Interviewer: What surface does the binder cover on this target, a TIGR00725 family protein?

Designer: It covers a largely nonpolar patch of two helices, bordered by loops carrying polar and charged side chains. Every structure and outcome here is computed, with no experiment to confirm it.

Interviewer: The target sequence is: MRVSVIGASAPSADATENAHEVGRLLAERGHTVVCGGLGGVMRAACRGASEAGGHTIGILPGEDRDAANEYVATAIATGLGHARNALVVLNGDAVIAVDGAGGTLSEVGLSSVYDRPIAGLGAADAPHVEAVETPAEAVDYVEARVD

The starting design, a minibinder of 94 residues, is: SEERVRRRKEFARYVIKKLKRLIEKLKNGEGELRKLIEDFVDYLIIYPDLKKKNNGDFDEEIEELEKLLEEAERLLEEKMSEEDREYFERLMFQ

The two are predicted to dock like this:
């Protein structure tokens, strides 16, 4: 399946490790990483997936595909700015949020609007986000919720 | 389904709470303006998609969101410098 990974642009070291491990596990389990294609959590998740031989999709806010981080295999320019966050959610079957303090609320909200299961690793407390403690728990949760 | 309607309604009420707090911060001069702009943009982006999913089940929440978004925008317009407006535009269109 496709799993959207969202999170902070400047994550803590622990959040970076978690995002990398989420990406690695998703790839190992045959899933594609979808993200906003930029730095921070997005880059760490793409790196983990790429190193494990998985596919990565970056949906960028700007008009230039080359703005994607180096671990994005498929870069999609949109020119939509912040509104591109809806496309990140829509193109995943589920969502994993890592260290999403403040900067991921639009994607969390859009997960509720579009009925995507969402797990949170250190993410902001919001309705319908499943708080989990490990990358493996996050992946297990989204796998269990997607048919 | 009823569960989808319930989740959307609860999230709409959550955003209403967040918008009311943002408006209070704007009125009181509290917090960093750029962060308040970011929060506003997040709420603004969610609104059209949430409204599209309303089939009469949370009309009151949608109406209140509209009012609060309009009030927040007005307050932001009063407080934003030229640089802040450029930042807002980058968030919205880049």
């Amino acid at each position: 399946m496709r799993v959207s990974v969202i999170g902070a642009s400047a994550p803590s070291a622990d959040a970076t490790e978690n995002a990398h491990e989420v990406g690695r596990l998703l790839a190992e389990r045959g899933h594609t990483v979808v993200c906003g294609g930029l730095g921070g959590v997005m880059r760490a998740a793409c790196r983990g997936a790429s190193e494990a031989g998985g596919h990565t999709i970056g949906i960028l806010p700007g008009e230039d595909r080359d703005a994607a981080n180096e671990y994005v295999a498929t870069a999609i320019a949109t020119g939509l700015g912040h509104a591109r966050n809806a496309l990140v959610v829509l193109n995943g079957d589920a969502v994993i949020a890592v260290d999403g303090a403040g900067g991921t609320l639009s994607e969390v909200g859009l997960s509720s609007v579009y009925d995507r299961p969402i797990a949170g690793l250190g993410a902001a407390d919001a309705p319908h986000v499943e708080a989990v403690e490990t990358p493996a728990e996050a992946v297990d949760y989204v796998e269990a919720r997607v048919d | 389904s009823e569960e989808r309607v319930r989740r959307r309604k609860e999230f709409a009420r959550y955003v209403i709470k967040k918008l009311k707090r943002l408006i209070e911060k704007l009125k009181n001069g509290e917090g960093e303006l750029r962060k308040l702009i970011e929060d506003f943009v997040d709420y603004l982006i969610i609104y059209p998609d949430l409204k599209k999913k309303n089939n009469g089940d949370f009309d009151e929440e949608i109406e209140e969101l509209e009012k609060l978004l309009e009030e927040a925008e007005r307050l932001l317009e009063e407080k934003m410098s030229e640089e802040d407006r450029e930042y807002f535009e980058r968030l919205m269109f880049q």

How do they meet?

Designer: The binder's first helix runs past target S112, D115 and P127, and its second lies across target H82, S106 and Y114. Each candidate is compared with the parent sequence, the best design so far.

Interviewer: What happens with R4->Y and Y14->F in the binder's first helix?

Designer: Predicted affinity falls sharply, and no reliable pose emerges. In the parent, R4 forms a salt bridge with target D115, and Y14 rests on target A126 and P127. Tyrosine cannot supply arginine's charge, a plausible cause, though the replacements are not separated here.

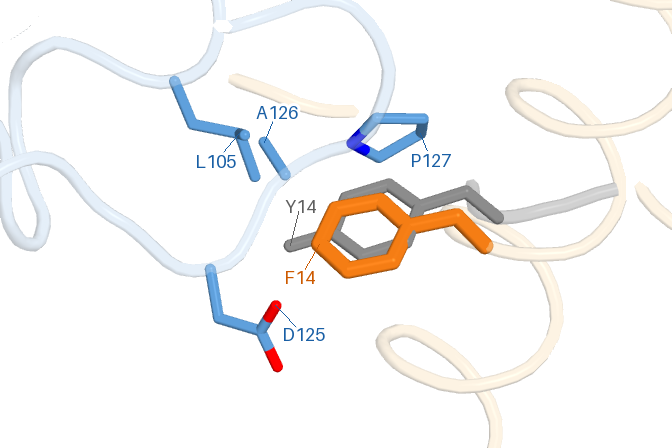
Y14->F near target L105, D125, A126 and P127, with the old side chain gray, the new one orange and target residues blue. Here and below, any dashes link polar atoms that lie close in one sampled model; only those that persist from model to model count as bonds in the text.

Interviewer: And D42->W, in the second helix?

Designer: It scores below the parent. D42 hydrogen-bonds to target H82 and S106, whereas the tryptophan version has no dependable placement. The large ring may not fit this polar spot.

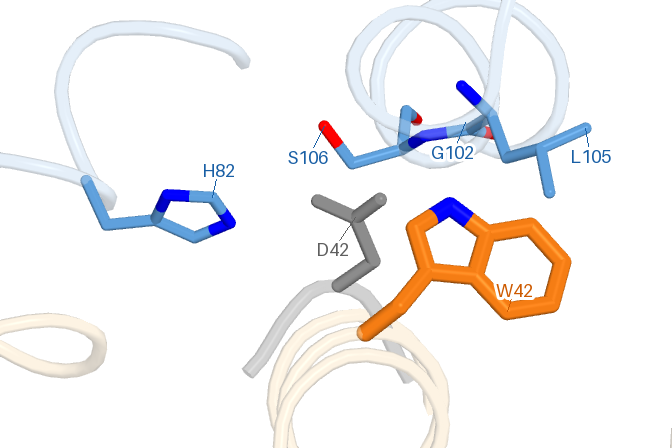
D42->W beside target H82, G102, L105 and S106.

Interviewer: How does tryptophan fare in the first helix, as F11->W?

Designer: Predicted affinity is about unchanged, so the parent stays. F11 lies on target G109, S112 and P127. Tryptophan keeps these and reaches L105 and V108, while binder E10 gains contact with P127. There seems to be room, but no reward for filling it.

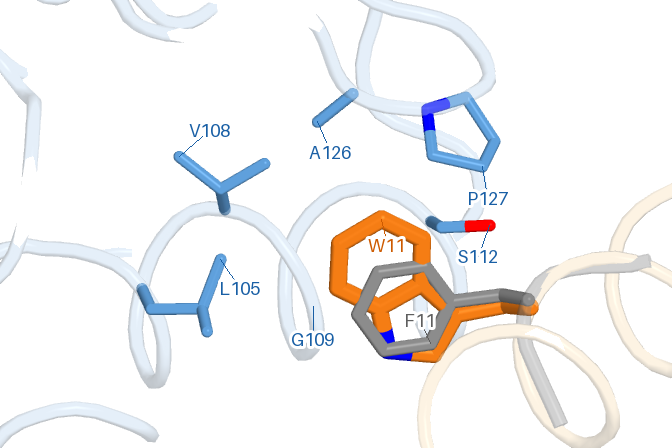
F11->W among target L105, V108, G109, S112 and P127.

Interviewer: What about D39->S?

Designer: It scores level with the parent and is not kept. Neither side chain at this second-helix position touches the target consistently, which may be why the charge is dispensable.

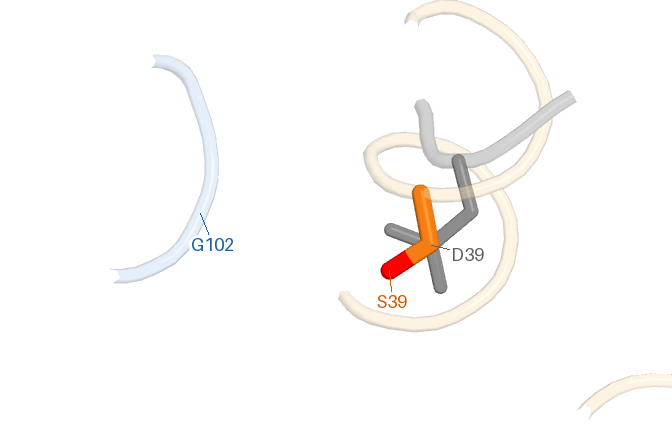
D39->S with target G102.

Interviewer: And V15->L, in the first helix?

Designer: Predicted affinity rises, making this the new parent sequence. Neither residue has a lasting target contact, so the interface offers no explanation. Leucine favors helices more than valine does and might steady the binder's fold.

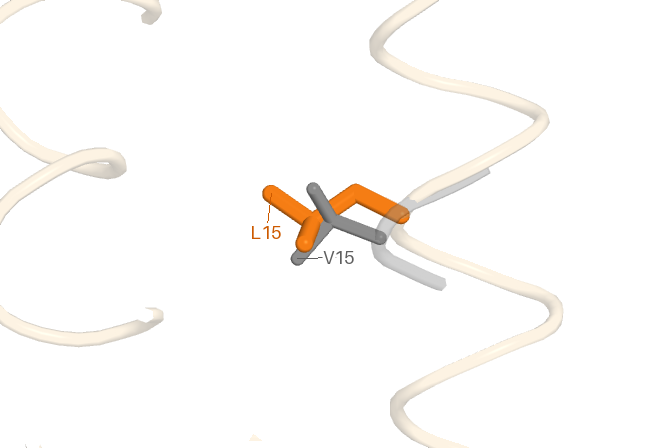
V15->L, with no target residue near enough to draw.

Interviewer: What does K53->E do?

Designer: It scores far below the parent. K53, in the second helix, lies against target V113 and Y114, while glutamate only grazes V113. Lysine's long hydrocarbon stem probably covers these residues better, and a negative charge may be unwelcome near target D115.

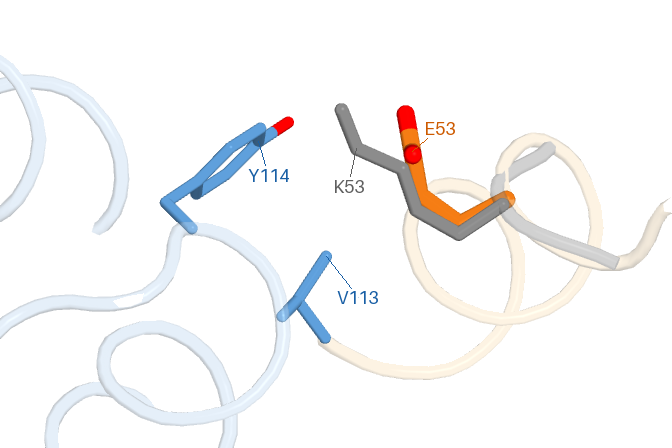
K53->E beside target V113 and Y114.

Interviewer: How about D42->S?

Designer: Predicted affinity holds roughly steady, and the parent stands. Here D42 hydrogen-bonds to target H82 and touches L105 and S106, whereas serine just brushes S106. That bond appears dispensable when the substitute is small and polar.

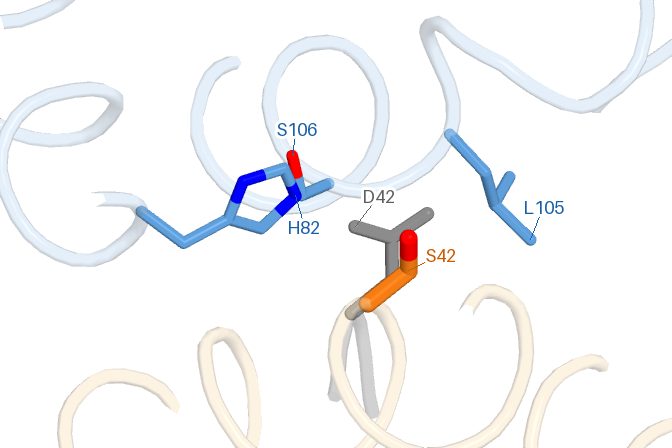
D42->S near target H82, L105 and S106.

Interviewer: What comes of F11->H with I46->L?

Designer: Predicted affinity falls a long way, leaving the binder's position uncertain. In the parent, F11 and the second helix's I46 flank target G109, with I46 also touching L105 and S106. Histidine may be too polar there, or leucine the wrong shape; either could be responsible.

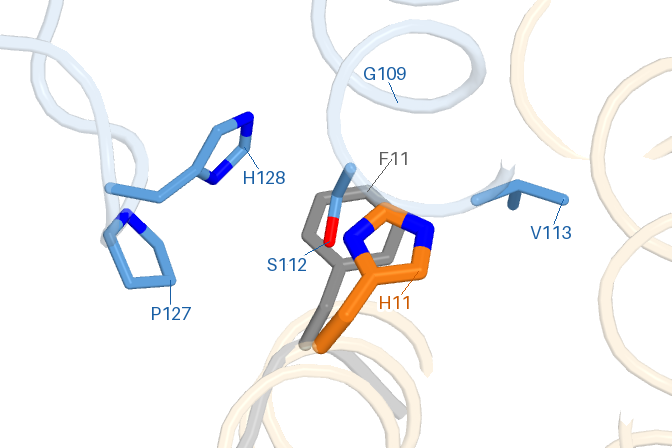
F11->H laid onto the parent's pose, with target G109, S112, V113, P127 and H128.

Interviewer: And R8->E with K53->Y?

Designer: This candidate scores far below the parent and has no trustworthy pose. R8, in the first helix, normally pairs with target D115 and hydrogen-bonds to the backbone of V113. Glutamate could repel D115, but K53's fit against V113 and Y114 is at stake too, so the blame cannot be assigned.

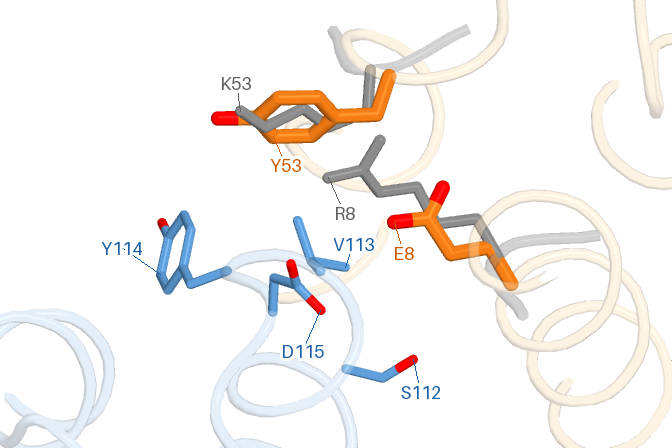
R8->E and K53->Y around target S112, V113, Y114 and D115.

Interviewer: What about F11->M with I46->V?

Designer: The pair scores above the parent, and both are carried forward. Methionine keeps phenylalanine's contacts with target G109, S112 and P127 and adds V108. Valine stays on S106 and G109 but gives up L105. A flexible chain beside a smaller neighbor may settle more comfortably over the glycine, though neither earns the credit alone.

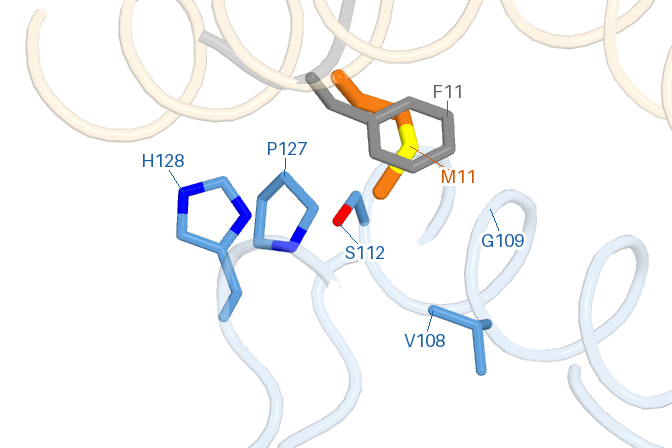
F11->M with target V108, G109, S112, P127 and H128.

Interviewer: How does D42->V fare?

Designer: Predicted affinity falls steeply. Valine still touches target L105 and S106, but the hydrogen bond to H82 goes, as does binder I45's contact with target A83. Serine loses that bond at little cost, so the likelier trouble is a branched, nonpolar group in a polar spot.

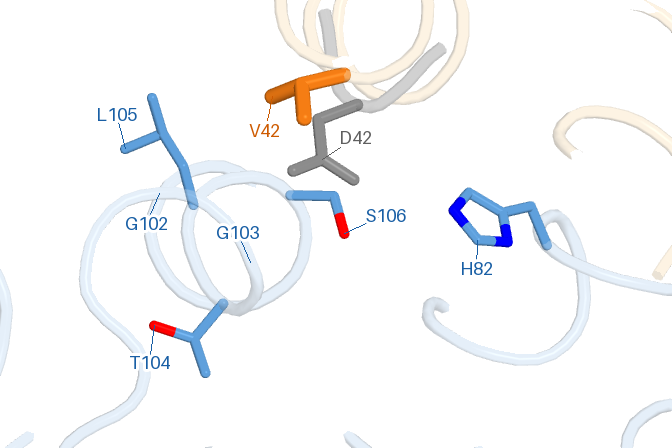
D42->V beside target H82, G102, G103, L105 and S106.

Interviewer: And I62->V, in the third helix?

Designer: It scores about even with the parent and is set aside. Neither residue makes regular contact with the target, and the binder apparently tolerates one less carbon there.

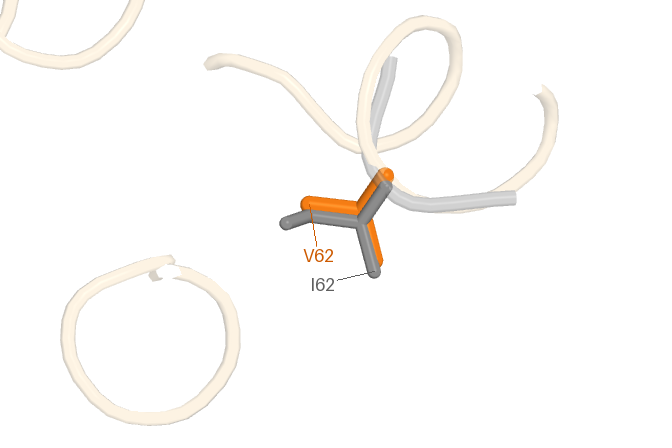
I62->V, with no target residue within drawing range.

Interviewer: What follows from V46->P with Q94->S?

Designer: Predicted affinity falls. Proline keeps valine's contacts with target S106 and G109 and adds L110, while the terminal serine, like glutamine, only skims the loops around P61 and G81. Binder D42 loses its bond to target H82, I45 leaves A83, and L91's backbone bond to H82 changes. Proline may distort the second helix, although its effect is not isolated.

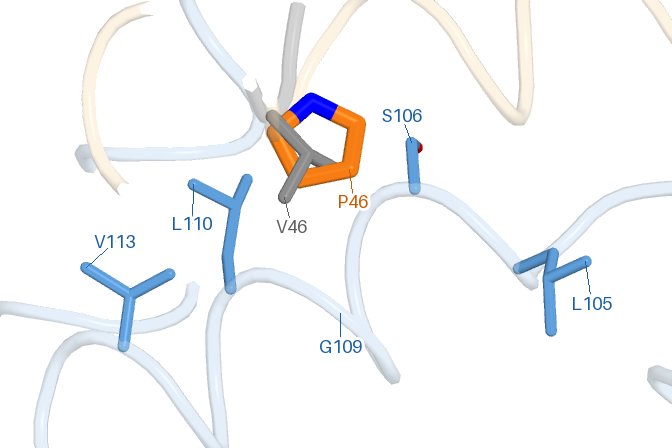
V46->P near target L105, S106, G109, L110 and V113.

Interviewer: And Y14->F with M92->V?

Designer: Predicted affinity hardly moves, and neither is adopted. Phenylalanine keeps target A126 and P127 and adds L105 and D125. In the fourth helix, M92's light touch on target L80, G81 and H82 shrinks to L80, while binder Q94 settles against P61 and G81. Since Y14->F is tolerated here, R4->Y looks the likelier cause of the earlier drop, though the parents differ.

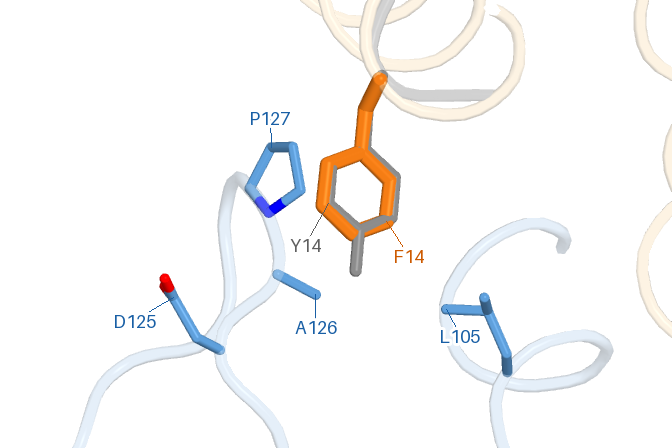
Y14->F with target L105, D125, A126 and P127.

Interviewer: What does D49->H do in the second helix?

Designer: It scores above the parent and takes its place. Like aspartate, histidine touches target L110 and Y114 and hydrogen-bonds to Y114, while binder K53 loses contact with V113. The contacts alone don't explain the gain. A mostly neutral ring may suit these leucine and tyrosine neighbors better than a charged carboxylate.

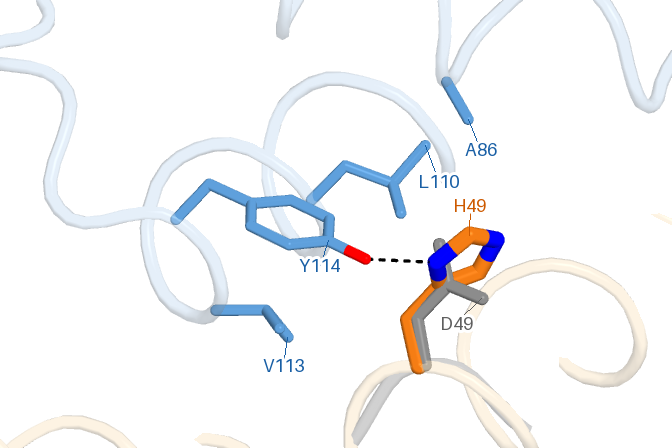
D49->H beside target A86, L110, V113 and Y114.

Interviewer: How about E10->Y with F93->A?

Designer: Predicted affinity falls. In the first helix, tyrosine trades E10's hydrogen bond to target H128 for contact with P127. Binder R7, R8 and M11 also lose packing against target H128, V113 and P127, respectively. Position 93 touches the loop around target G79 only faintly either way, so a disturbed first helix is the more plausible, though unproven, cause.

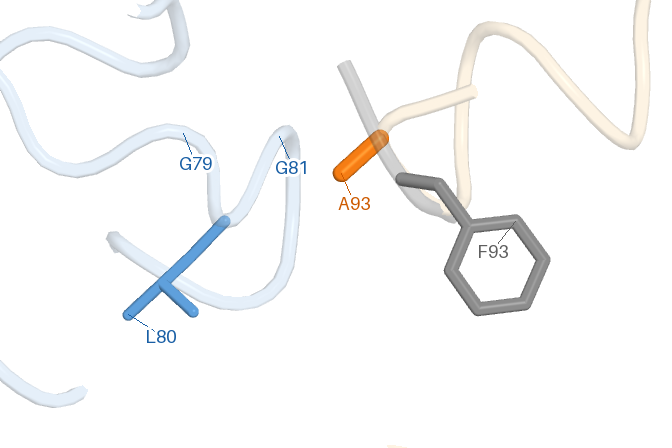
F93->A near target G79, L80 and G81.

Interviewer: And R4->K?

Designer: It scores much like the parent, which is retained. Lysine preserves the salt bridge to target D115, and binder R7 gains a backbone hydrogen bond with target H128. Either positive side chain seems to serve.

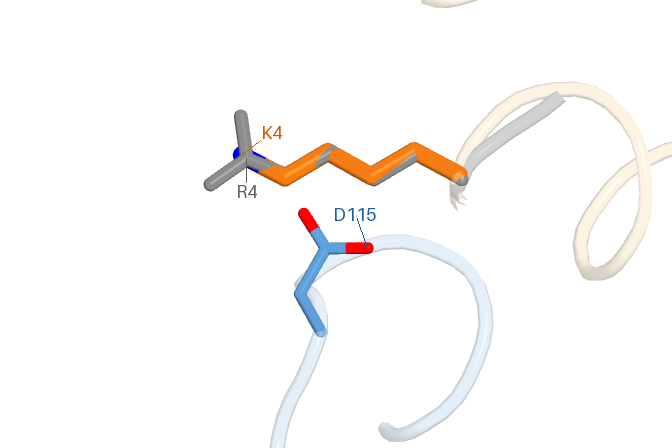
R4->K beside target D115.

Interviewer: Which design comes out best overall?

Designer: The one carrying V15->L, F11->M, I46->V and D49->H. It scores far above the start and has a confidently predicted interface.

Its sequence is: SEERVRRRKEMARYLIKKLKRLIEKLKNGEGELRKLIEDFVDYLIVYPHLKKKNNGDFDEEIEELEKLLEEAERLLEEKMSEEDREYFERLMFQ

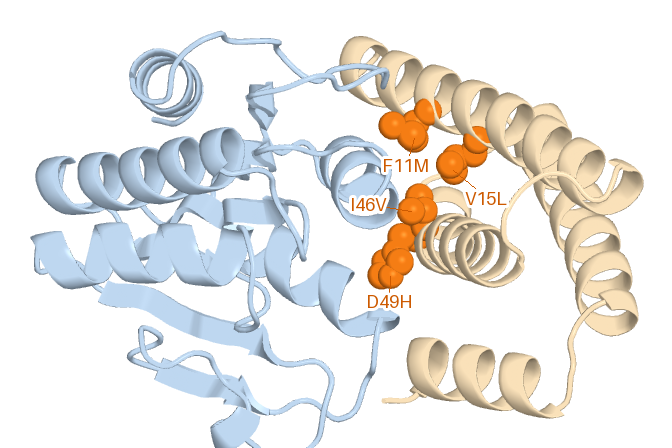
The final complex, with the target pale blue, the binder pale orange and side chains that differ from the start as orange spheres.

Interviewer: So what does this target want from a binder?

Designer: The predictions favor positive side chains at binder positions 4, 7 and 8, facing target D115, with glutamate at 10 bonding to target H128. In the center they favor nonpolar packing over target G109, best supplied by M11 and V46 together, with an aromatic ring at 14 against target P127 and leucine at 15, off the interface.

Along the second helix, they favor a small polar residue at 42 near target H82 and S106, and histidine at 49 and lysine at 53 against target Y114. They argue against tryptophan or valine at 42 and glutamate at 53. Less certainly, since the evidence comes from paired replacements, they discourage losing the positive charge at 4 or 8, tyrosine at 10, histidine at 11 and proline at 46.